Scientist: A lone tryptophan sits on a strand of our target, a copper-binding protein from Rhodobacterales. The target sequence is: MLIIISLYGFFGLGKFNNVNAAGQITKRAERLEEIRIDGAEGFSVSEIDLETGTFYRLRITSDGKDEYFFSAPNFFNSIWFDQIVINDLEIKPTGIYGLEFDDKGSIDLFFVPIKTGKFKFSIPALEHSGFVGQITVR

The starting minibinder, 66 residues long, is: GVDPDGYRRYRLTVNLPKEVVVVPILVSADSERPEEQLHAGIRASLVLVMFQNPDANGVSIDLEEV

Here is the predicted structure of the unmutated complex.
Amino acid sequence: MLIIISLYGFFGLGKFNNVNAAGQITKRAERLEEIRIDGAEGFSVSEIDLETGTFYRLRITSDGKDEYFFSAPNFFNSIWFDQIVINDLEIKPTGIYGLEFDDKGSIDLFFVPIKTGKFKFSIPALEHSGFVGQITVR
Amino acid sequence: GVDPDGYRRYRLTVNLPKEVVVVPILVSADSERPEEQLHAGIRASLVLVMFQNPDANGVSIDLEEV
Repeated sequence: MLIIISLYGFFGLGKFNNVNAAGQITKRAERLEEIRIDGAEGFSVSEIDLETGTFYRLRITSDGKDEYFFSAPNFFNSIWFDQIVINDLEIKPTGIYGLEFDDKGSIDLFFVPIKTGKFKFSIPALEHSGFVGQITVR
Repeated sequence: GVDPDGYRRYRLTVNLPKEVVVVPILVSADSERPEEQLHAGIRASLVLVMFQNPDANGVSIDLEEV
């Protein structure tokens, strides 16, 4: 597929220069280390470092030993969602509040970070047990 | 609608802190999966614009068919 991208220079609203790009833009997301939610051990990964403008896939997986609400509202408001995938079902969301894992399974987030910052993720009901992590976007 | 060259035309507006970048996205009218092609075009455009503007923070986008 040939994608024609045009950029116009700055001289007020809505102007940019035309830029043609062919065969140079990768479609594949960078695959991040999976966050596994383990009821006894916590998160498998508690620190994540990202760059704005990079296309990522993040898999979050529940062990099914408990019900978990994965909360990261400021992070979710700081990314553009390409899609969310559950069992080959693709969701094209404008945004999400959180992810509820009532059973064993995985949710794949495909996204591009659009805001820098340090963003907490947690299972709020289990923060006292150490279910807390941080995503740093620069 | 479909232009004379056989494309649906979209305008992606990428709002950066210091400027606005407007990116045309073309989707062939003959596409079997026009929504997937549009979405891939949006993703590629966003990635490219942000690569070209590495200091941008707090980006937003808007899409319209033209």

How do they meet?

Colleague: That tryptophan, W80, contacts H39, I42, R43 and L46 on the binder's helix and I61 on its third strand. All structures and binding effects here, however plausible, are computed rather than measured.

Scientist: Take V22A, A44I and I61K. In the binder, V22 grazes target K15, A44 has no steady partner, and I61 rests on target W80. Does this mutant improve on its parent?

Colleague: No, predicted binding declines, so the parent stays. No reliable pose emerges. A charge beside the tryptophan may be responsible, but no substitution is isolated.

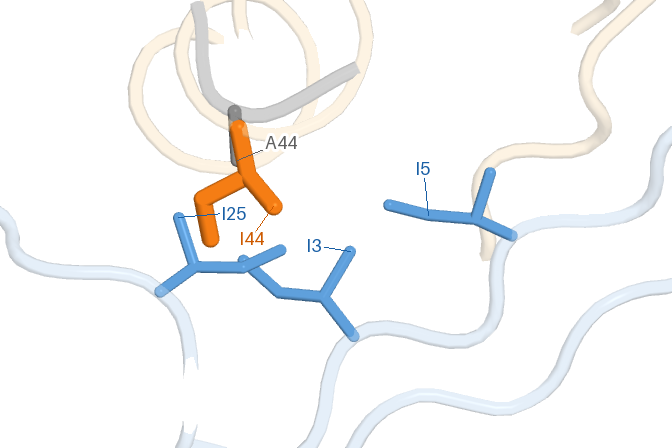
A44I with target I3, I5 and I25, showing the old side chain in gray, the new in orange and target residues in blue. Throughout, dashed lines are the polar contacts of just the one model drawn; the text counts only contacts that most of the models share.

Scientist: Can I order Q37K, A40R and M50F without losing binding? Of these helix residues, only M50 has steady contacts, with target T52, G53 and I114.

Colleague: Binding is expected to hold steady, though the parent is kept. F50 meets the same residues, suggesting another large hydrophobic side chain fits. K37 reaches target I3, while binder H39 loses a hydrogen bond to target D82.

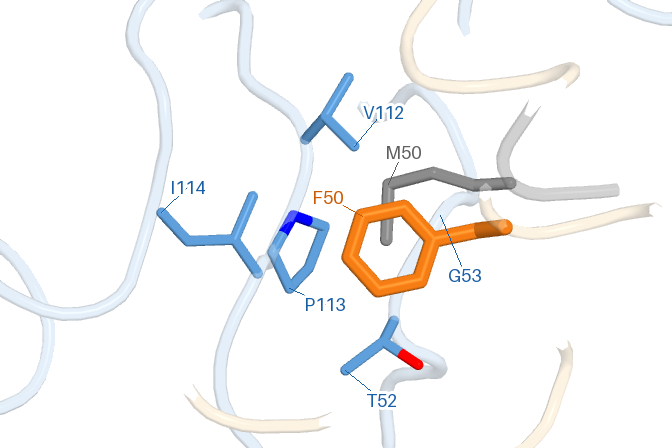
M50F with target T52, G53 and I114.

Scientist: Say whether E19R with G58D raises binding. Both lie in strands: E19 is unengaged, and G58 shares a backbone hydrogen bond with target I114.

Colleague: It does in the prediction, and both carry forward. D58 trades that bond for contact with target K115, and binder N57 now pairs its backbone with target T116. Opposite charges at D58 and K115 may help, though R19 could contribute without touching.

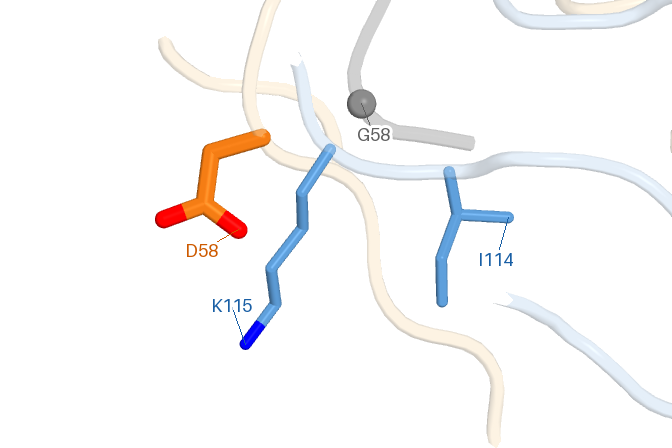
G58D with target I114 and K115.

Scientist: Does R19K with L46A bind better? R19 has no partner, while L46 lies against target W80, V112 and I114.

Colleague: No, predicted binding is far worse, with no convincing placement. R19K keeps its charge, so I suspect alanine leaves a hydrophobic gap.

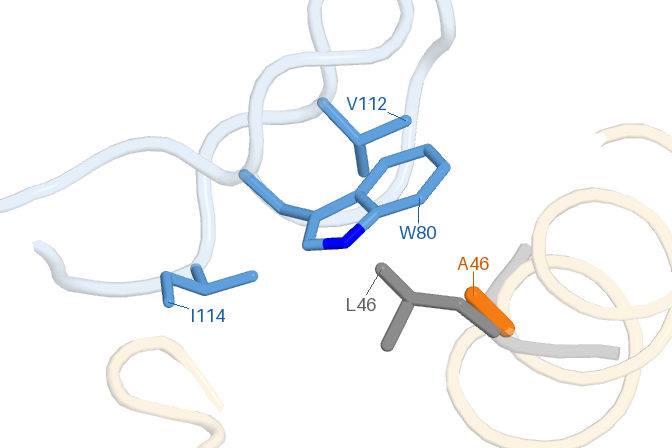
L46A with target W80, V112 and I114.

Scientist: Do P24I, L26E and M50R improve on the parent? The two strand residues currently lack steady contacts; M50 covers target T52, G53 and I114.

Colleague: No, modelled binding declines sharply, and the pose is uncertain. Burying arginine's charge in methionine's place could be costly, although the strand changes may matter too.

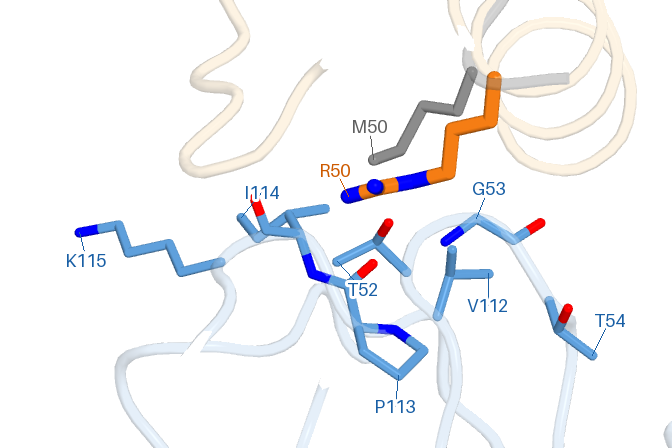
M50R with target T52, G53 and I114.

Scientist: Can I safely order Y7W with V59R? Y7, on the first strand, is unengaged, and V59 pairs its backbone with target I114.

Colleague: No, binding is expected to drop steeply, without a dependable pose. Arginine can make the same backbone bond, so its side chain, or the bulkier W7, may be the trouble.

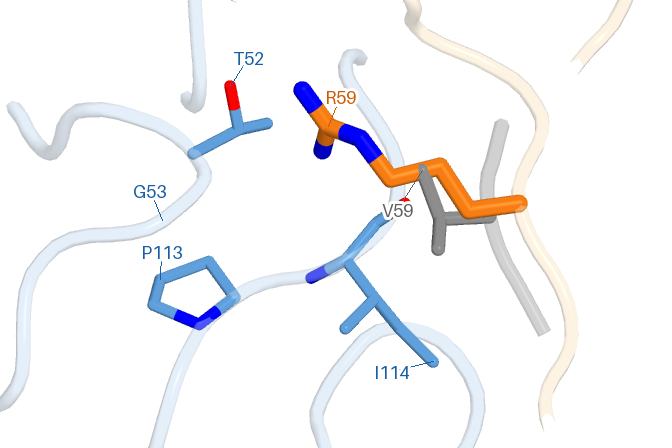
V59R with target T52, G53, P113 and I114.

Scientist: Say whether R9M, A40M and M50E raise binding. Only M50 engages the target, at T52, G53 and I114.

Colleague: They don't; they greatly lower predicted binding and leave no credible complex. Mutants with either charge at position 50 fare badly, which suggests that patch prefers nonpolar groups.

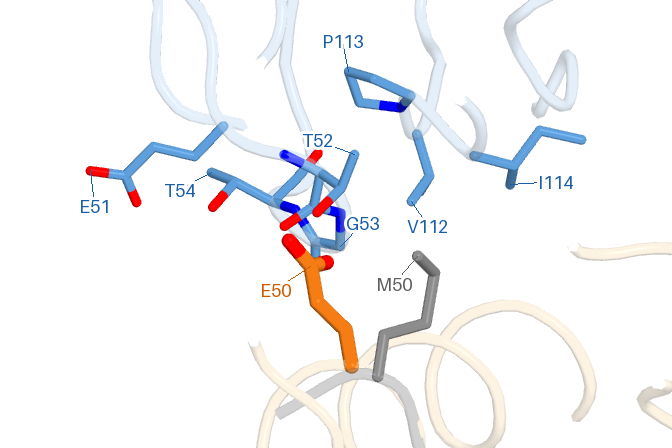
M50E with target E51, T52, G53 and I114.

Scientist: Do V21A, Q37F and R43D make it bind better? V21 and Q37 lack partners; R43 leans on target F55, W80 and D82, forming a salt bridge with the last.

Colleague: No, it is predicted to bind far worse and cannot be placed reliably. Aspartate would plausibly repel D82 and cover less of the aromatic rings.

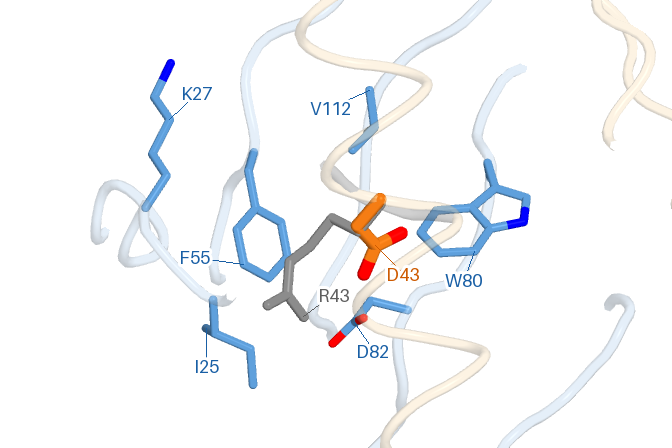
R43D with target F55, W80 and D82.

Scientist: Compared with the parent, does P24K with I25L improve binding? Neither second-strand residue has a steady contact.

Colleague: No, computed binding is on a par, and the parent stays. The pose shifts, with K24 meeting target Y8 and L25 brushing target I4 and I5, apparently for no net benefit.

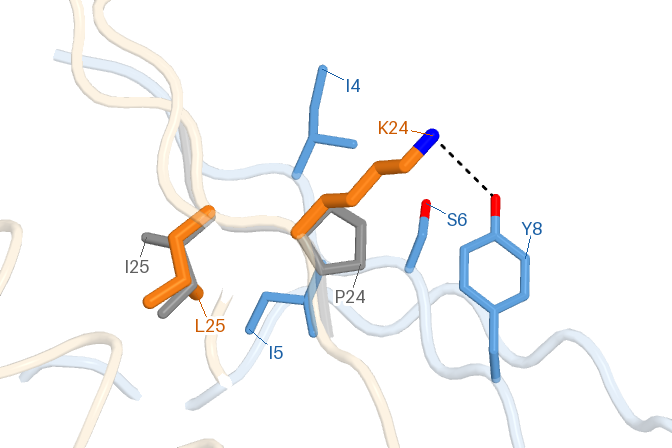
P24K and I25L with target I4, I5, S6 and Y8.

Scientist: Can I order Q37D with F51K without losing binding? Neither helix residue engages the target.

Colleague: Yes, binding is expected to improve, and this becomes the parent. The binder shifts, and K51 hydrogen-bonds to target T54, which phenylalanine's side chain cannot do. That may explain the gain, though D37, still without a partner, comes with it.

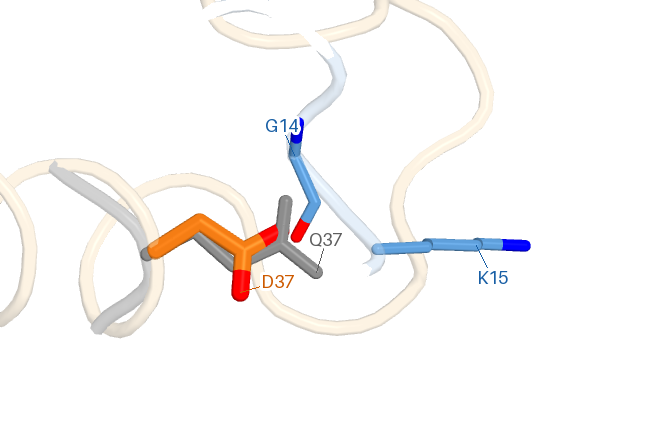
Q37D with target G14 and K15.

Scientist: Say whether V23A with M50S raises binding. V23 now touches target L7, and M50 still covers target T52, G53 and I114.

Colleague: It doesn't; predicted binding falls a long way, with no trustworthy pose. Both substitutions shrink hydrophobic side chains at the interface, so either could be responsible.

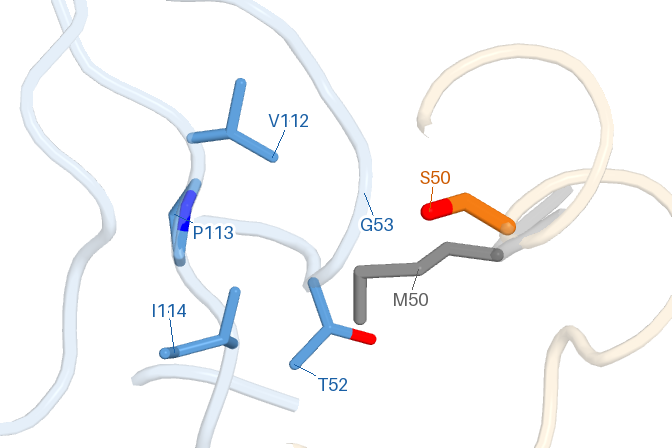
M50S with target T52, G53 and I114.

Scientist: Does L46I with N57D bind better? L46 contacts target W80, V112 and I114; loop residue N57 rests on target T116 and bonds to it through the backbone.

Colleague: No, modelled binding is worse. D57 keeps those contacts, but I46 retains only W80 in a shifted pose. The lost packing seems to outweigh a new salt bridge from binder D58 to target K115.

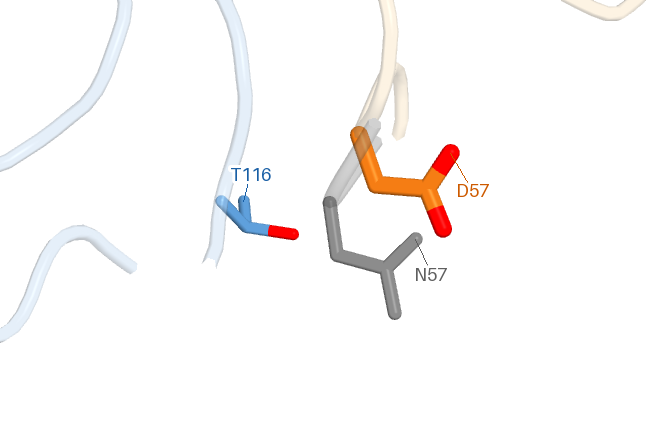
N57D with target T116.

Scientist: Do R19L, S28A and I42D improve on the parent? Only I42 has a steady partner, target W80.

Colleague: No, predicted binding declines severely, and no clear arrangement emerges. The likeliest cause is a carboxylate where isoleucine covered the tryptophan.

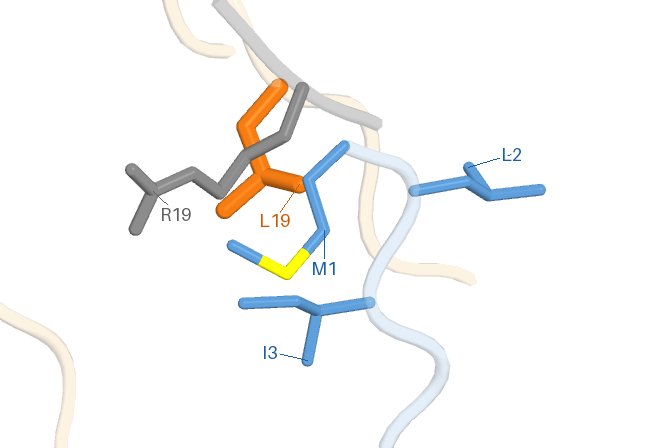
R19L with target M1, L2 and I3.

Scientist: Is S31Q with L46I safe to order? Loop residue S31 is unengaged; L46 meets target W80, V112 and I114.

Colleague: No, binding is expected to drop. The pose moves, Q31 grazes target M1, and binder R43 gains target T26, but I46 again keeps only W80. The repeat suggests isoleucine's branching near the backbone fits less well.

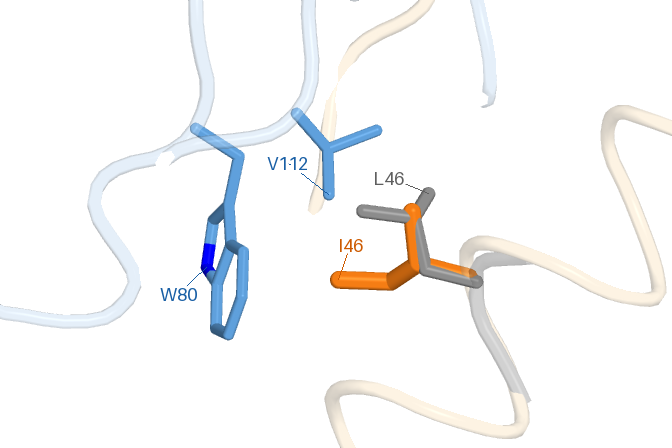
L46I with target W80 and V112.

Scientist: Say whether R43V with A44L raises binding. R43 lies on target F55 and W80 and pairs with target D82; A44 has no partner.

Colleague: It doesn't; computed binding is far lower, and the placement is unreliable. Valine cannot form the salt bridge, so losing arginine may be costly even without repulsion, though L44 might also crowd the interface.

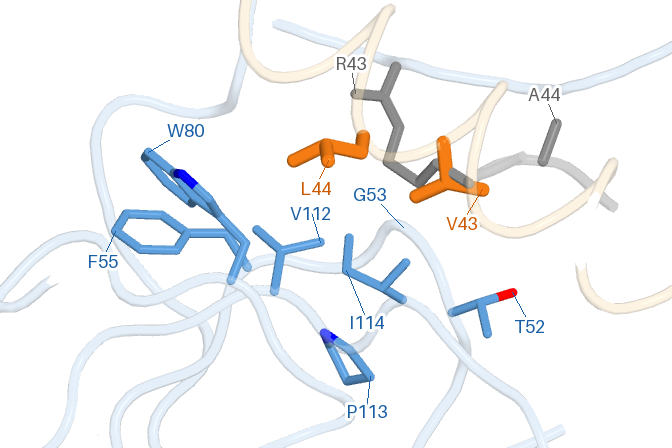
R43V and A44L with target F55, W80 and V112.

Scientist: Do R11E, L26G and A40L make it bind better? They sit on the first strand, second strand and helix, all without steady contacts.

Colleague: Yes, predicted binding goes up, and all three carry forward. In a shifted pose, G26 pairs its backbone with target I4, E11 brushes target Y8, and L40 skims target I3, G23, I25 and T26. Binder L46 loses target I114. The strand pairing may drive the gain, but no substitution is isolated.

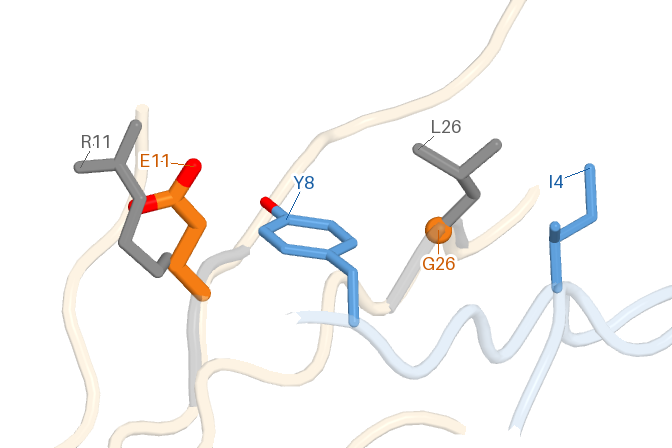
L26G and R11E with target I4 and Y8.

Scientist: Do the loop substitutions D30H, E32D and A56K improve on that parent? Only A56 has a contact, a backbone hydrogen bond to target T52.

Colleague: No, predicted binding declines heavily, with no settled pose. Lysine might crowd the loop, but the contacts alone don't explain this.

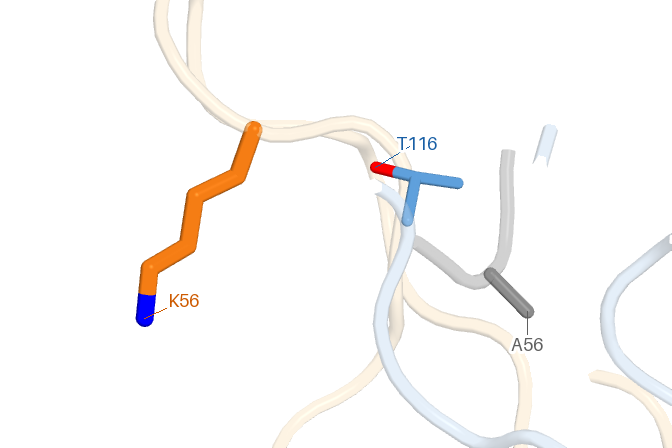
A56K with target T116.

Scientist: Which design is best overall?

Colleague: The one carrying R11E, E19R, L26G, Q37D, A40L, F51K and G58D. It is predicted to bind far better than the start, with a confidently modelled interface. Its sequence is: GVDPDGYRRYELTVNLPKRVVVVPIGVSADSERPEEDLHLGIRASLVLVMKQNPDANDVSIDLEEV

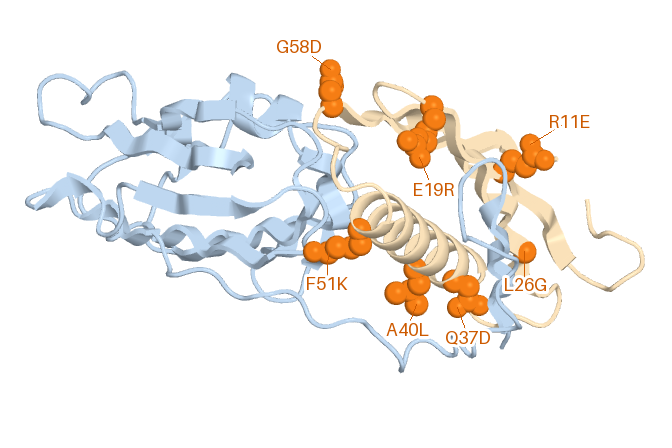
The final complex, with the target pale blue, the binder pale orange and side chains that differ from the start as orange spheres.

Scientist: What does this target want from a binder?

Colleague: The predictions favor hydrophobic binder residues I42, L46 and I61 around target W80, with leucine preferred at 46. Binder H39 hydrogen-bonds to target D82, and R43 supplies the salt bridge. Position 50 suits methionine or phenylalanine against target T52, G53 and I114, while lysine at 51 can reach target T54.

Backbone pairing flanks this core: binder P24 and G26 with target S6 and I4, and binder N57 and V59 with target T116 and I114. Because the substitutions come in groups, individual preferences remain inferences. Still, the predictions argue against charges at binder positions 42, 50, 59 and 61, small side chains at 46 and 50, and giving up R43.